Designing a minibinder for the ribonuclease P protein component of Sporocytophaga

On the ribonuclease P protein component of Sporocytophaga, the binder covers a helix, the neighbouring strands and a lysine-rich loop. The binder has 86 residues and makes most of its contacts through its third and fourth helices. All structures and binding changes here are computed, not measured.

Target sequence: MKATLPSEERLKSIKFIEELFKRGSSYFLHPFKIVYLADKKDNRVPPKILVSVPKKSFKRAVDRNLLKRRIKEAYRKNKSGIFSSPDIVMPSHLAIIYIGKDKLDFDTIEKKLILILNRLKST

Starting binder: MSEEEIEEEIRRSIRRLKEMVENDELDEEEIEDILSDLLRFIREPDEEFDDLYLYAQMARWYFRKGEDIEEFREAVEIIKGEMDID

Backbone model:
Amino acid sequence: MKATLPSEERLKSIKFIEELFKRGSSYFLHPFKIVYLADKKDNRVPPKILVSVPKKSFKRAVDRNLLKRRIKEAYRKNKSGIFSSPDIVMPSHLAIIYIGKDKLDFDTIEKKLILILNRLKST
Amino acid sequence: MSEEEIEEEIRRSIRRLKEMVENDELDEEEIEDILSDLLRFIREPDEEFDDLYLYAQMARWYFRKGEDIEEFREAVEIIKGEMDID
Repeated sequence: MKATLPSEERLKSIKFIEELFKRGSSYFLHPFKIVYLADKKDNRVPPKILVSVPKKSFKRAVDRNLLKRRIKEAYRKNKSGIFSSPDIVMPSHLAIIYIGKDKLDFDTIEKKLILILNRLKST
Repeated sequence: MSEEEIEEEIRRSIRRLKEMVENDELDEEEIEDILSDLLRFIREPDEEFDDLYLYAQMARWYFRKGEDIEEFREAVEIIKGEMDID
């Protein structure tokens, strides 16, 4: 019999995902799909993010972890520049899903991430 | 319900979803029931199923939109891959 309750982090992750799909939107630009909820009323609070790399394309955990690290670093380097623009509606929840089938290098991942996140411009 | 029993229910739901998609039998009520059961069972285990929960919610979201059937089919393929179901 299972003796443990979900961790606090698990409950936060479940809640994040449920909020995301309540009224979220999506964009695709290879190799990324983003799903986001542009409902932030206080732009001082940074977006909650989730980065996911499906097992379908990358069976080895080392490959998925490498891609996750590249995506998270590209995001960390560029989020301030992207979300300081007055044309961008900052999301409250952002999921970044790597649907590409190739293990792309950092420079390509960074370039593509910037491009897809710029799609969050309100006009 | 034990964790092993929960995982078995998850796999059974994914196999049913796979069969309906492969047979092109996309009955709205049955697909919704399968996805609702799947999402309920995924919420119970610990954090190992967080990505699966994301993809199951995404599949349901695309299915409800009605005009995103290829995105729904892609999400189902991702779900199958998370549990090594071909």

Each candidate adds substitutions to the running best, initially the starting binder, and they carry forward only if predicted binding improves.

Q: Is D46Q+D51E+Y55W expected to keep, gain or lose binding?

A: It is likely to lose binding. Q46 gains a backbone hydrogen bond with target R10, and the longer E51 reaches target K68 while still bonding to target S52. W55 lies against target P54, I97 and I99 but lacks the tyrosine's hydrogen bond to S52. Binder Y62 also loses its bond to target S26, and these losses may outweigh the gains.

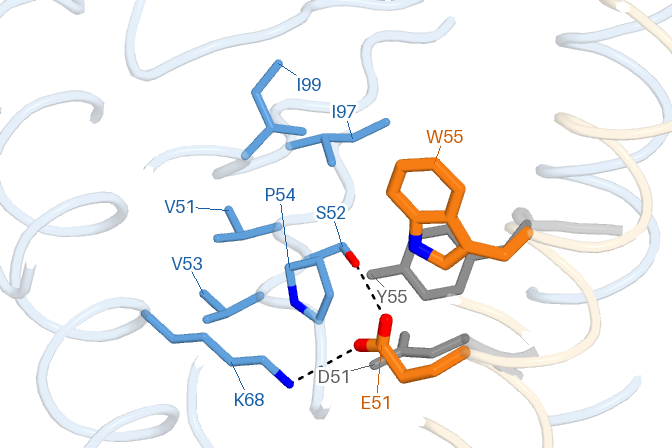
Y55W and D51E near target S52, P54 and K68, with old side chains gray, new ones orange and target residues blue. Dashes in these pictures mark polar contacts in a single prediction; only those that persist from model to model count as bonds in the text.

Q: Does F49Y+D50T+I78L raise predicted binding?

A: It does, and this becomes the running best. In helix 3, D50 forms a salt bridge with target R10 and a hydrogen bond with target S13, whereas T50 rests against target S13 and L50. Threonine's methyl group may suit that partly nonpolar spot, though its effect is not isolated. L78 keeps the contact with target P54, and Y49 makes no lasting contact.

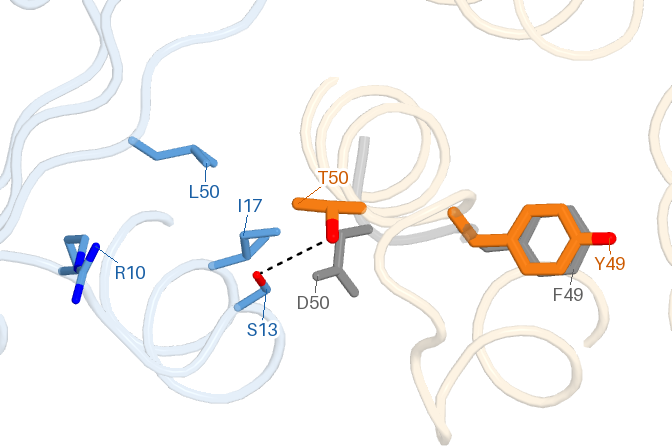
D50T and F49Y with target R10, S13, I17 and L50.

Q: Does M58E+W61V reduce the binder's predicted affinity?

A: Yes, greatly. W61 spreads across target F21, G24, S25, S26 and V35, while the small valine reaches only F21. E58 gains a salt bridge to target K33 but gives up methionine's contact with target I97. Uncovering this largely nonpolar patch probably costs more than the charge pair returns.

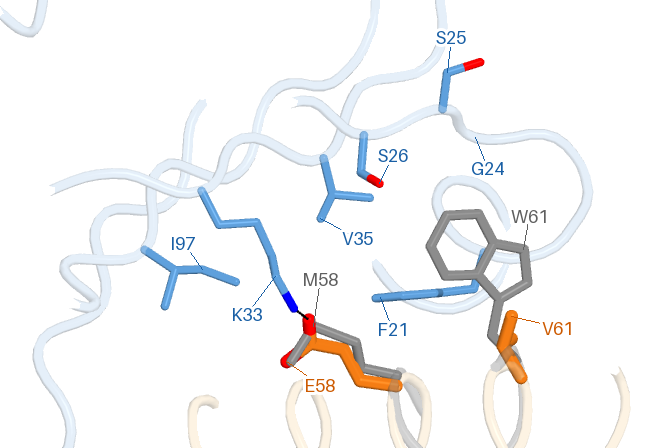
W61V and M58E with target F21, K33, V35 and I97.

Q: Should I expect R43F+Q57M+M58R to boost binding?

A: No, expect a steep decline. Beforehand, R43 pairs with target E18, Q57 touches target I17 and F21, and M58 touches target F21 and I97. The candidate cannot be placed reliably on the target, so its contacts are unknown. Removing a salt bridge and putting a charge beside nonpolar residues are both plausible causes.

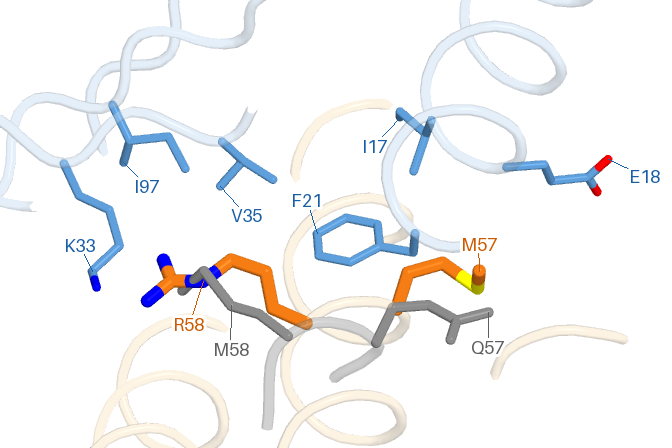
M58R and Q57M with target I17, F21 and I97.

Q: If D51M+G81K+E82R were built, would it be predicted to beat the running best?

A: Probably not; it would fall far short. No dependable bound arrangement emerges. The substitutions remove the acids that hydrogen-bond to target S52 and the backbone of target K55. They also add positive charges near target K55 and K56, which may repel helix 4.

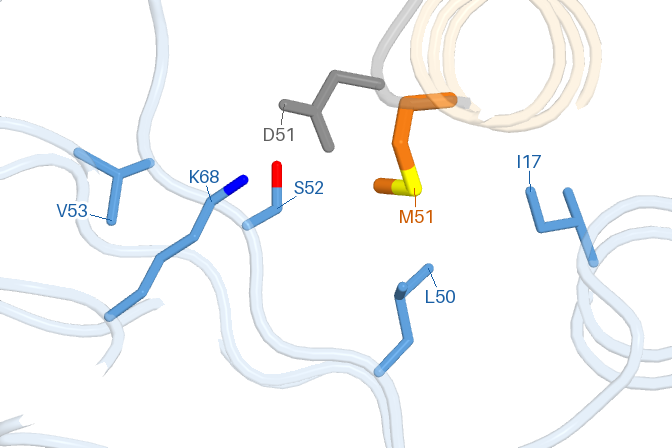
D51M, overlaid on the earlier design's pose, with target L50, S52 and K68.

Q: Is T50I+Y55Q+Y62F expected to keep, gain or lose binding?

A: A loss is likely. I50 touches target R10 and S13 instead of S13 and L50. Q55 gives up the tyrosine's hydrogen bond to target S52 and its packing against target P54. F62, lacking a hydroxyl, cannot bond to target S26 and K33. Any of these could contribute.

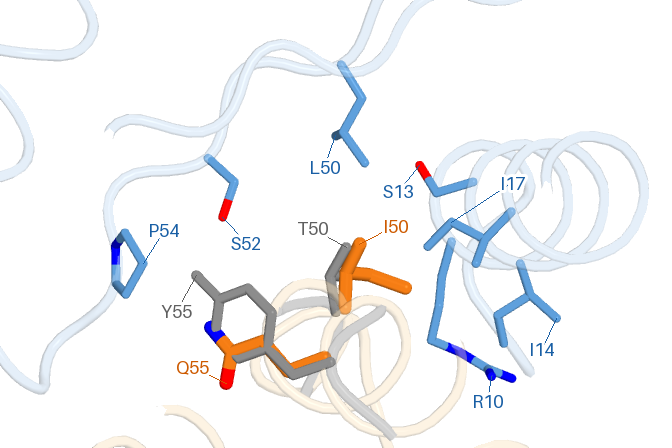
T50I and Y55Q with target R10, S13, S52 and P54.

Q: Does R43A+D51Q+L78F raise predicted binding?

A: It doesn't; it lowers it. Q51 keeps the bond to target S52 and adds one to the backbone of target V53, while F78 extends from target P54 to K56 and I99. Alanine, however, cannot replace the salt bridge from binder R43 to target E18. That loss, or removing the charge at binder position 51, may outweigh the added contacts.

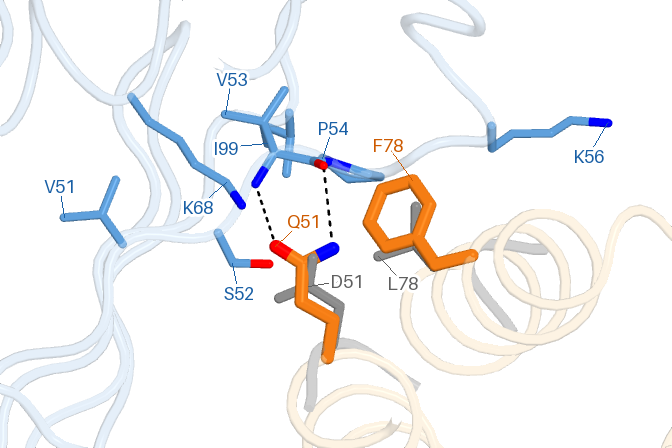
D51Q and L78F with target S52, V53, P54, K56 and I99.

Q: Does Y53F+L78F reduce the binder's predicted affinity?

A: No, it leaves it about the same, so neither substitution is kept. F53 loses the hydrogen bond to target E18 but still lies against target I14, I17 and E18. F78 again broadens its contact around target P54. Either both changes matter little or they offset each other.

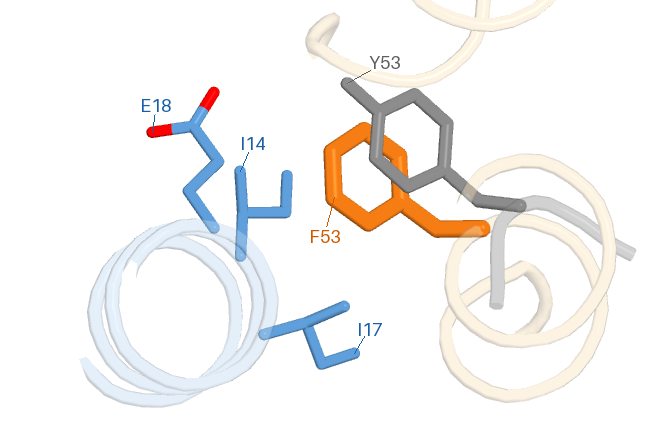
Y53F with target I14, I17 and E18.

Q: Should I expect L54V+E77P to boost binding?

A: No, expect a decline. The shorter V54 keeps target I17 and F21 but trades target I97 for L50, while binder T50 and Q57 lose some packing. P77 touches target K56 without the glutamate's salt bridge. Valine and especially proline are also poorer helix formers, which may add to the cost.

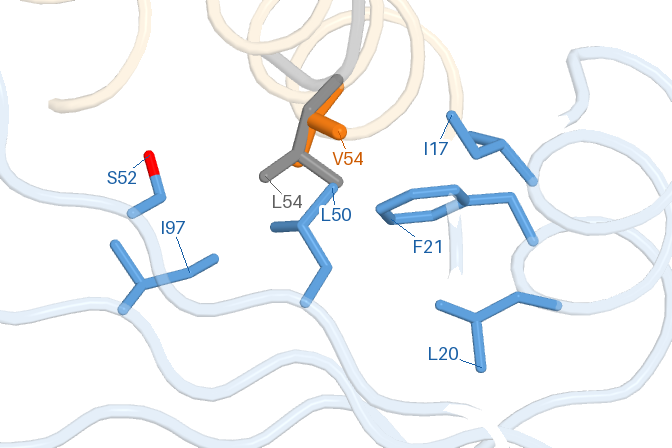
L54V with target I17, F21, L50 and I97.

Q: If Q57D+W61S+Y62F were built, would it be predicted to outbind the running best?

A: Probably not; it would trail by a wide margin. D57 retains contact with target I17 and F21. S61 touches target F21 and bonds to its backbone, but leaves the rest of the tryptophan's patch uncovered, and F62 loses the bonds to target S26 and K33. As with valine, a small residue at binder position 61 is a likely contributor.

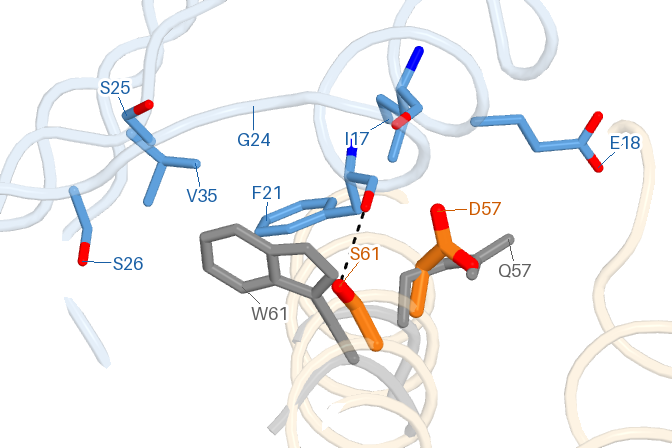
W61S and Q57D with target I17, F21, S26 and V35.

Q: Is R43Y+Y53I+D84Q expected to keep, gain or lose binding?

A: It is likely to lose binding. Y43 touches target I14 and replaces the salt bridge to target E18 with a hydrogen bond. I53 reaches only target I17, where the ring also covers I14 and E18. Q84 drops the salt bridge to target K59. Reduced helix coverage and lost charge pairing may both matter.

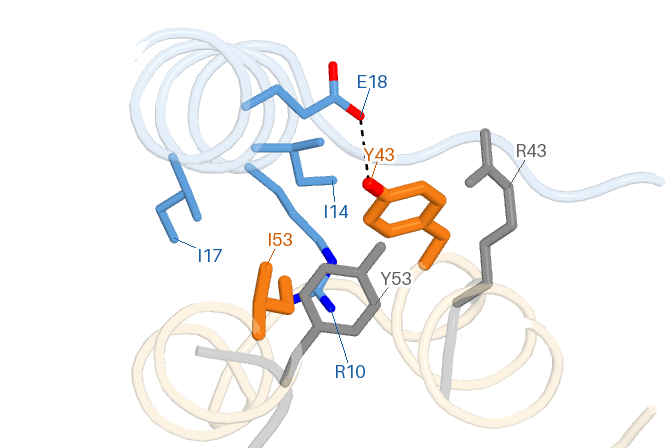
Y53I and R43Y with target I14, I17 and E18.

Q: Does E74A+G81L+E82M raise predicted binding?

A: It doesn't; it lowers it sharply, and the modelled complex is too uncertain to show contacts. In the running best, E74 and G81 only graze the target, while E82 bonds to the backbone of target K55. Losing that bond, shedding negative charge or crowding the target loop with leucine could each be responsible.

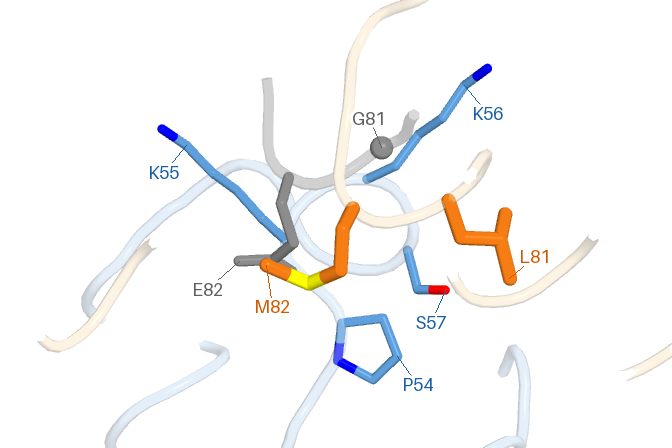
E82M and G81L with target P54, K55 and K56.

Q: Does D51L+Y53E+E77D reduce the binder's predicted affinity?

A: Yes, severely. With no trustworthy placement of the binder, only the old contacts offer clues. Leucine cannot make the hydrogen bond from D51 to target S52. E53 replaces a packed ring with an acid beside target E18, inviting repulsion, and D77 shortens the side chain that pairs with target K56.

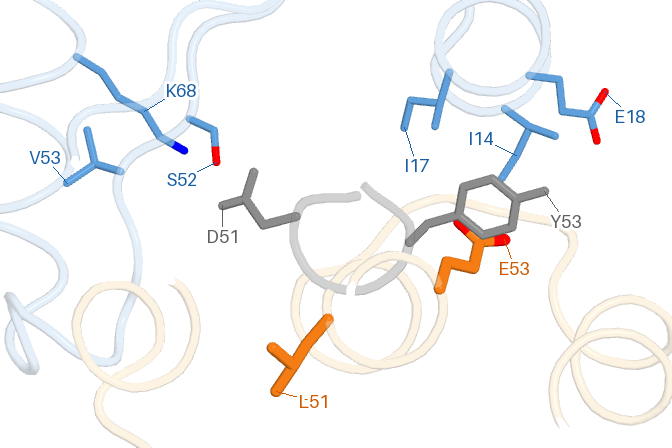
Y53E and D51L, overlaid on the earlier design's pose, with target I14, E18 and S52.

Q: Should I expect Y62I+E82K to boost binding?

A: No, expect a large decline. I62 loses the tyrosine's bonds to target S26 and K33. K82 only brushes target K55, whereas glutamate lies along it and bonds to its backbone. Lysine cannot accept such a hydrogen bond, and its charge probably suits this basic loop poorly.

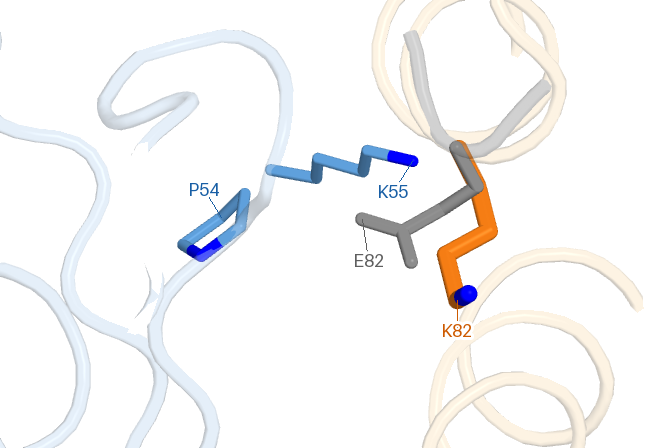
E82K with target P54 and K55.

Q: If L54F+M58Y+E77Q were built, would it be predicted to beat the running best?

A: Probably not; it would fall short. F54 adds contact with target L50 and A95, and Y58 adds target V35 and a bond to target K33. Yet binder T50 leaves target L50, binder D51 and Y62 lose their bonds to target S52 and K33 respectively, and Q77 forms no salt bridge with target K56. The larger rings may be displacing their neighbours.

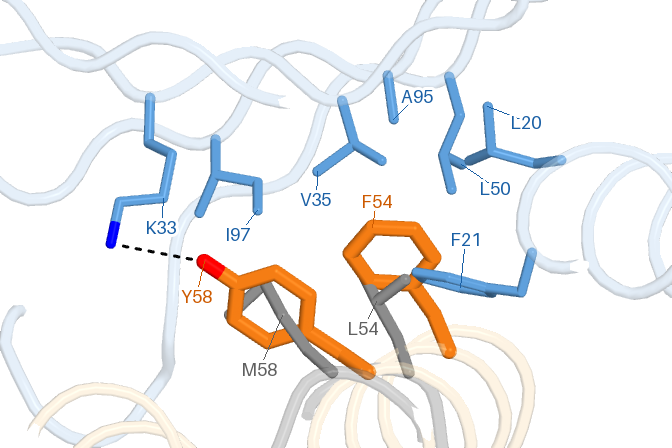
L54F and M58Y with target F21, K33, V35, L50 and A95.

Q: Is Y62W+L78Y expected to keep, gain or lose binding?

A: It is likely to keep it, and the running best stands. W62 loses the bonds to target S26 and K33, while Y78 reaches beyond target P54 to K56 and I99, and binder E74 pairs with target K33. The bonds from binder Y62 thus appear dispensable or replaceable.

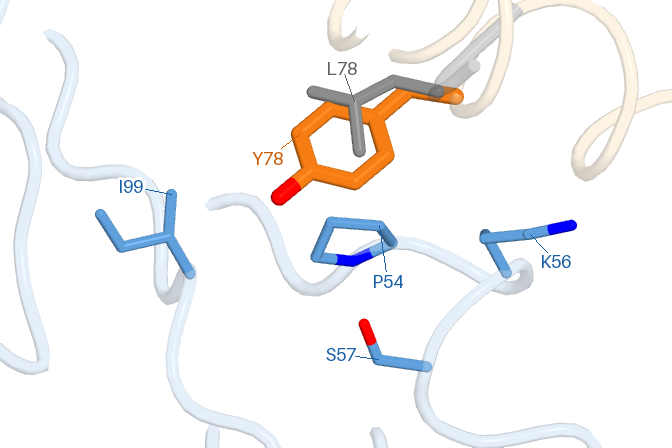
L78Y with target P54, K56 and I99.

Q: Does E48D+Q57H raise predicted binding?

A: It does, and both substitutions join the running best. H57 lies against target I17 and F21, as glutamine does, and neither acid at binder loop position 48 holds a lasting contact. The contacts do not explain the gain, although a flat histidine ring might fit more snugly beside target F21.

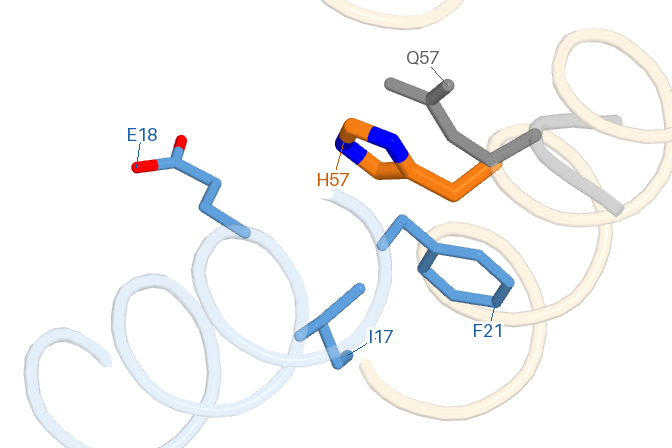
Q57H with target I17, E18 and F21.

Q: Does E44I+W61Y reduce the binder's predicted affinity?

A: No, it stays roughly level, and the pair is not kept. Binder position 44 only skims target R10 either way. Y61 covers less than tryptophan but retains target F21 and G24 and bonds to the G24 backbone, while binder L54 loses touch with target I17. Another aromatic ring seems able to serve here.

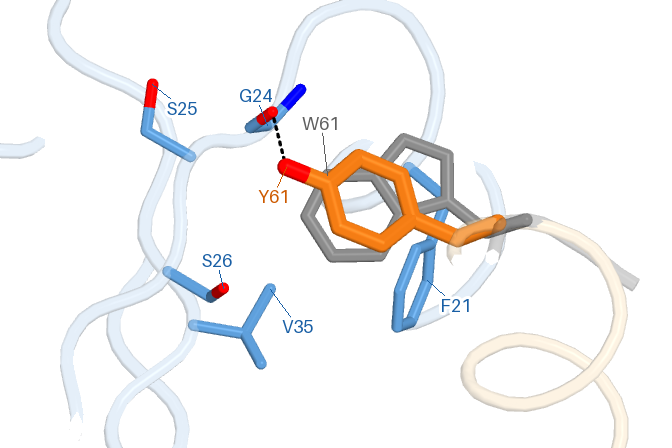
W61Y with target F21, G24, S26 and V35.

The best design overall carries E48D+F49Y+D50T+Q57H+I78L. It is predicted to bind better than the starting binder, and its interface is modelled with confidence.

Final binder: MSEEEIEEEIRRSIRRLKEMVENDELDEEEIEDILSDLLRFIREPDEDYTDLYLYAHMARWYFRKGEDIEEFREAVELIKGEMDID

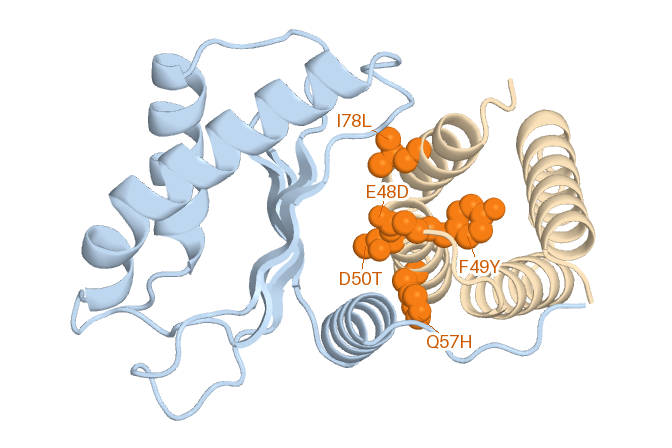
The final complex, with the target pale blue, the binder pale orange and side chains that differ from the start as orange spheres.

The predictions favor a helix 3 that covers target I14, I17, F21, L50 and I97, though combined substitutions make each preference an inference. On the binder, that means aromatic rings at 53 and 61, medium-sized nonpolar side chains such as L54 and M58, and T50 and H57, each of which arrives in an improved candidate. Binder D51 and Y55 supply hydrogen bonds to target S52, and every candidate replacing either fares worse.

Around this centre, the predictions favor complementary charges: binder R43 against target E18, and binder acids at 71, 74, 77, 82 and 84 facing target K33, K55, K56 and K59. Every candidate that replaces binder E82 shows a large predicted loss. Binder position 78, against target P54, appears to accept leucine or an aromatic ring.

They disfavor small residues at binder position 61, charges at 53 or 58, proline in helix 4 and positive charges facing the target's lysine-rich loop. Extra contacts alone do not ensure better predicted binding, especially when existing hydrogen bonds or salt bridges are lost alongside them.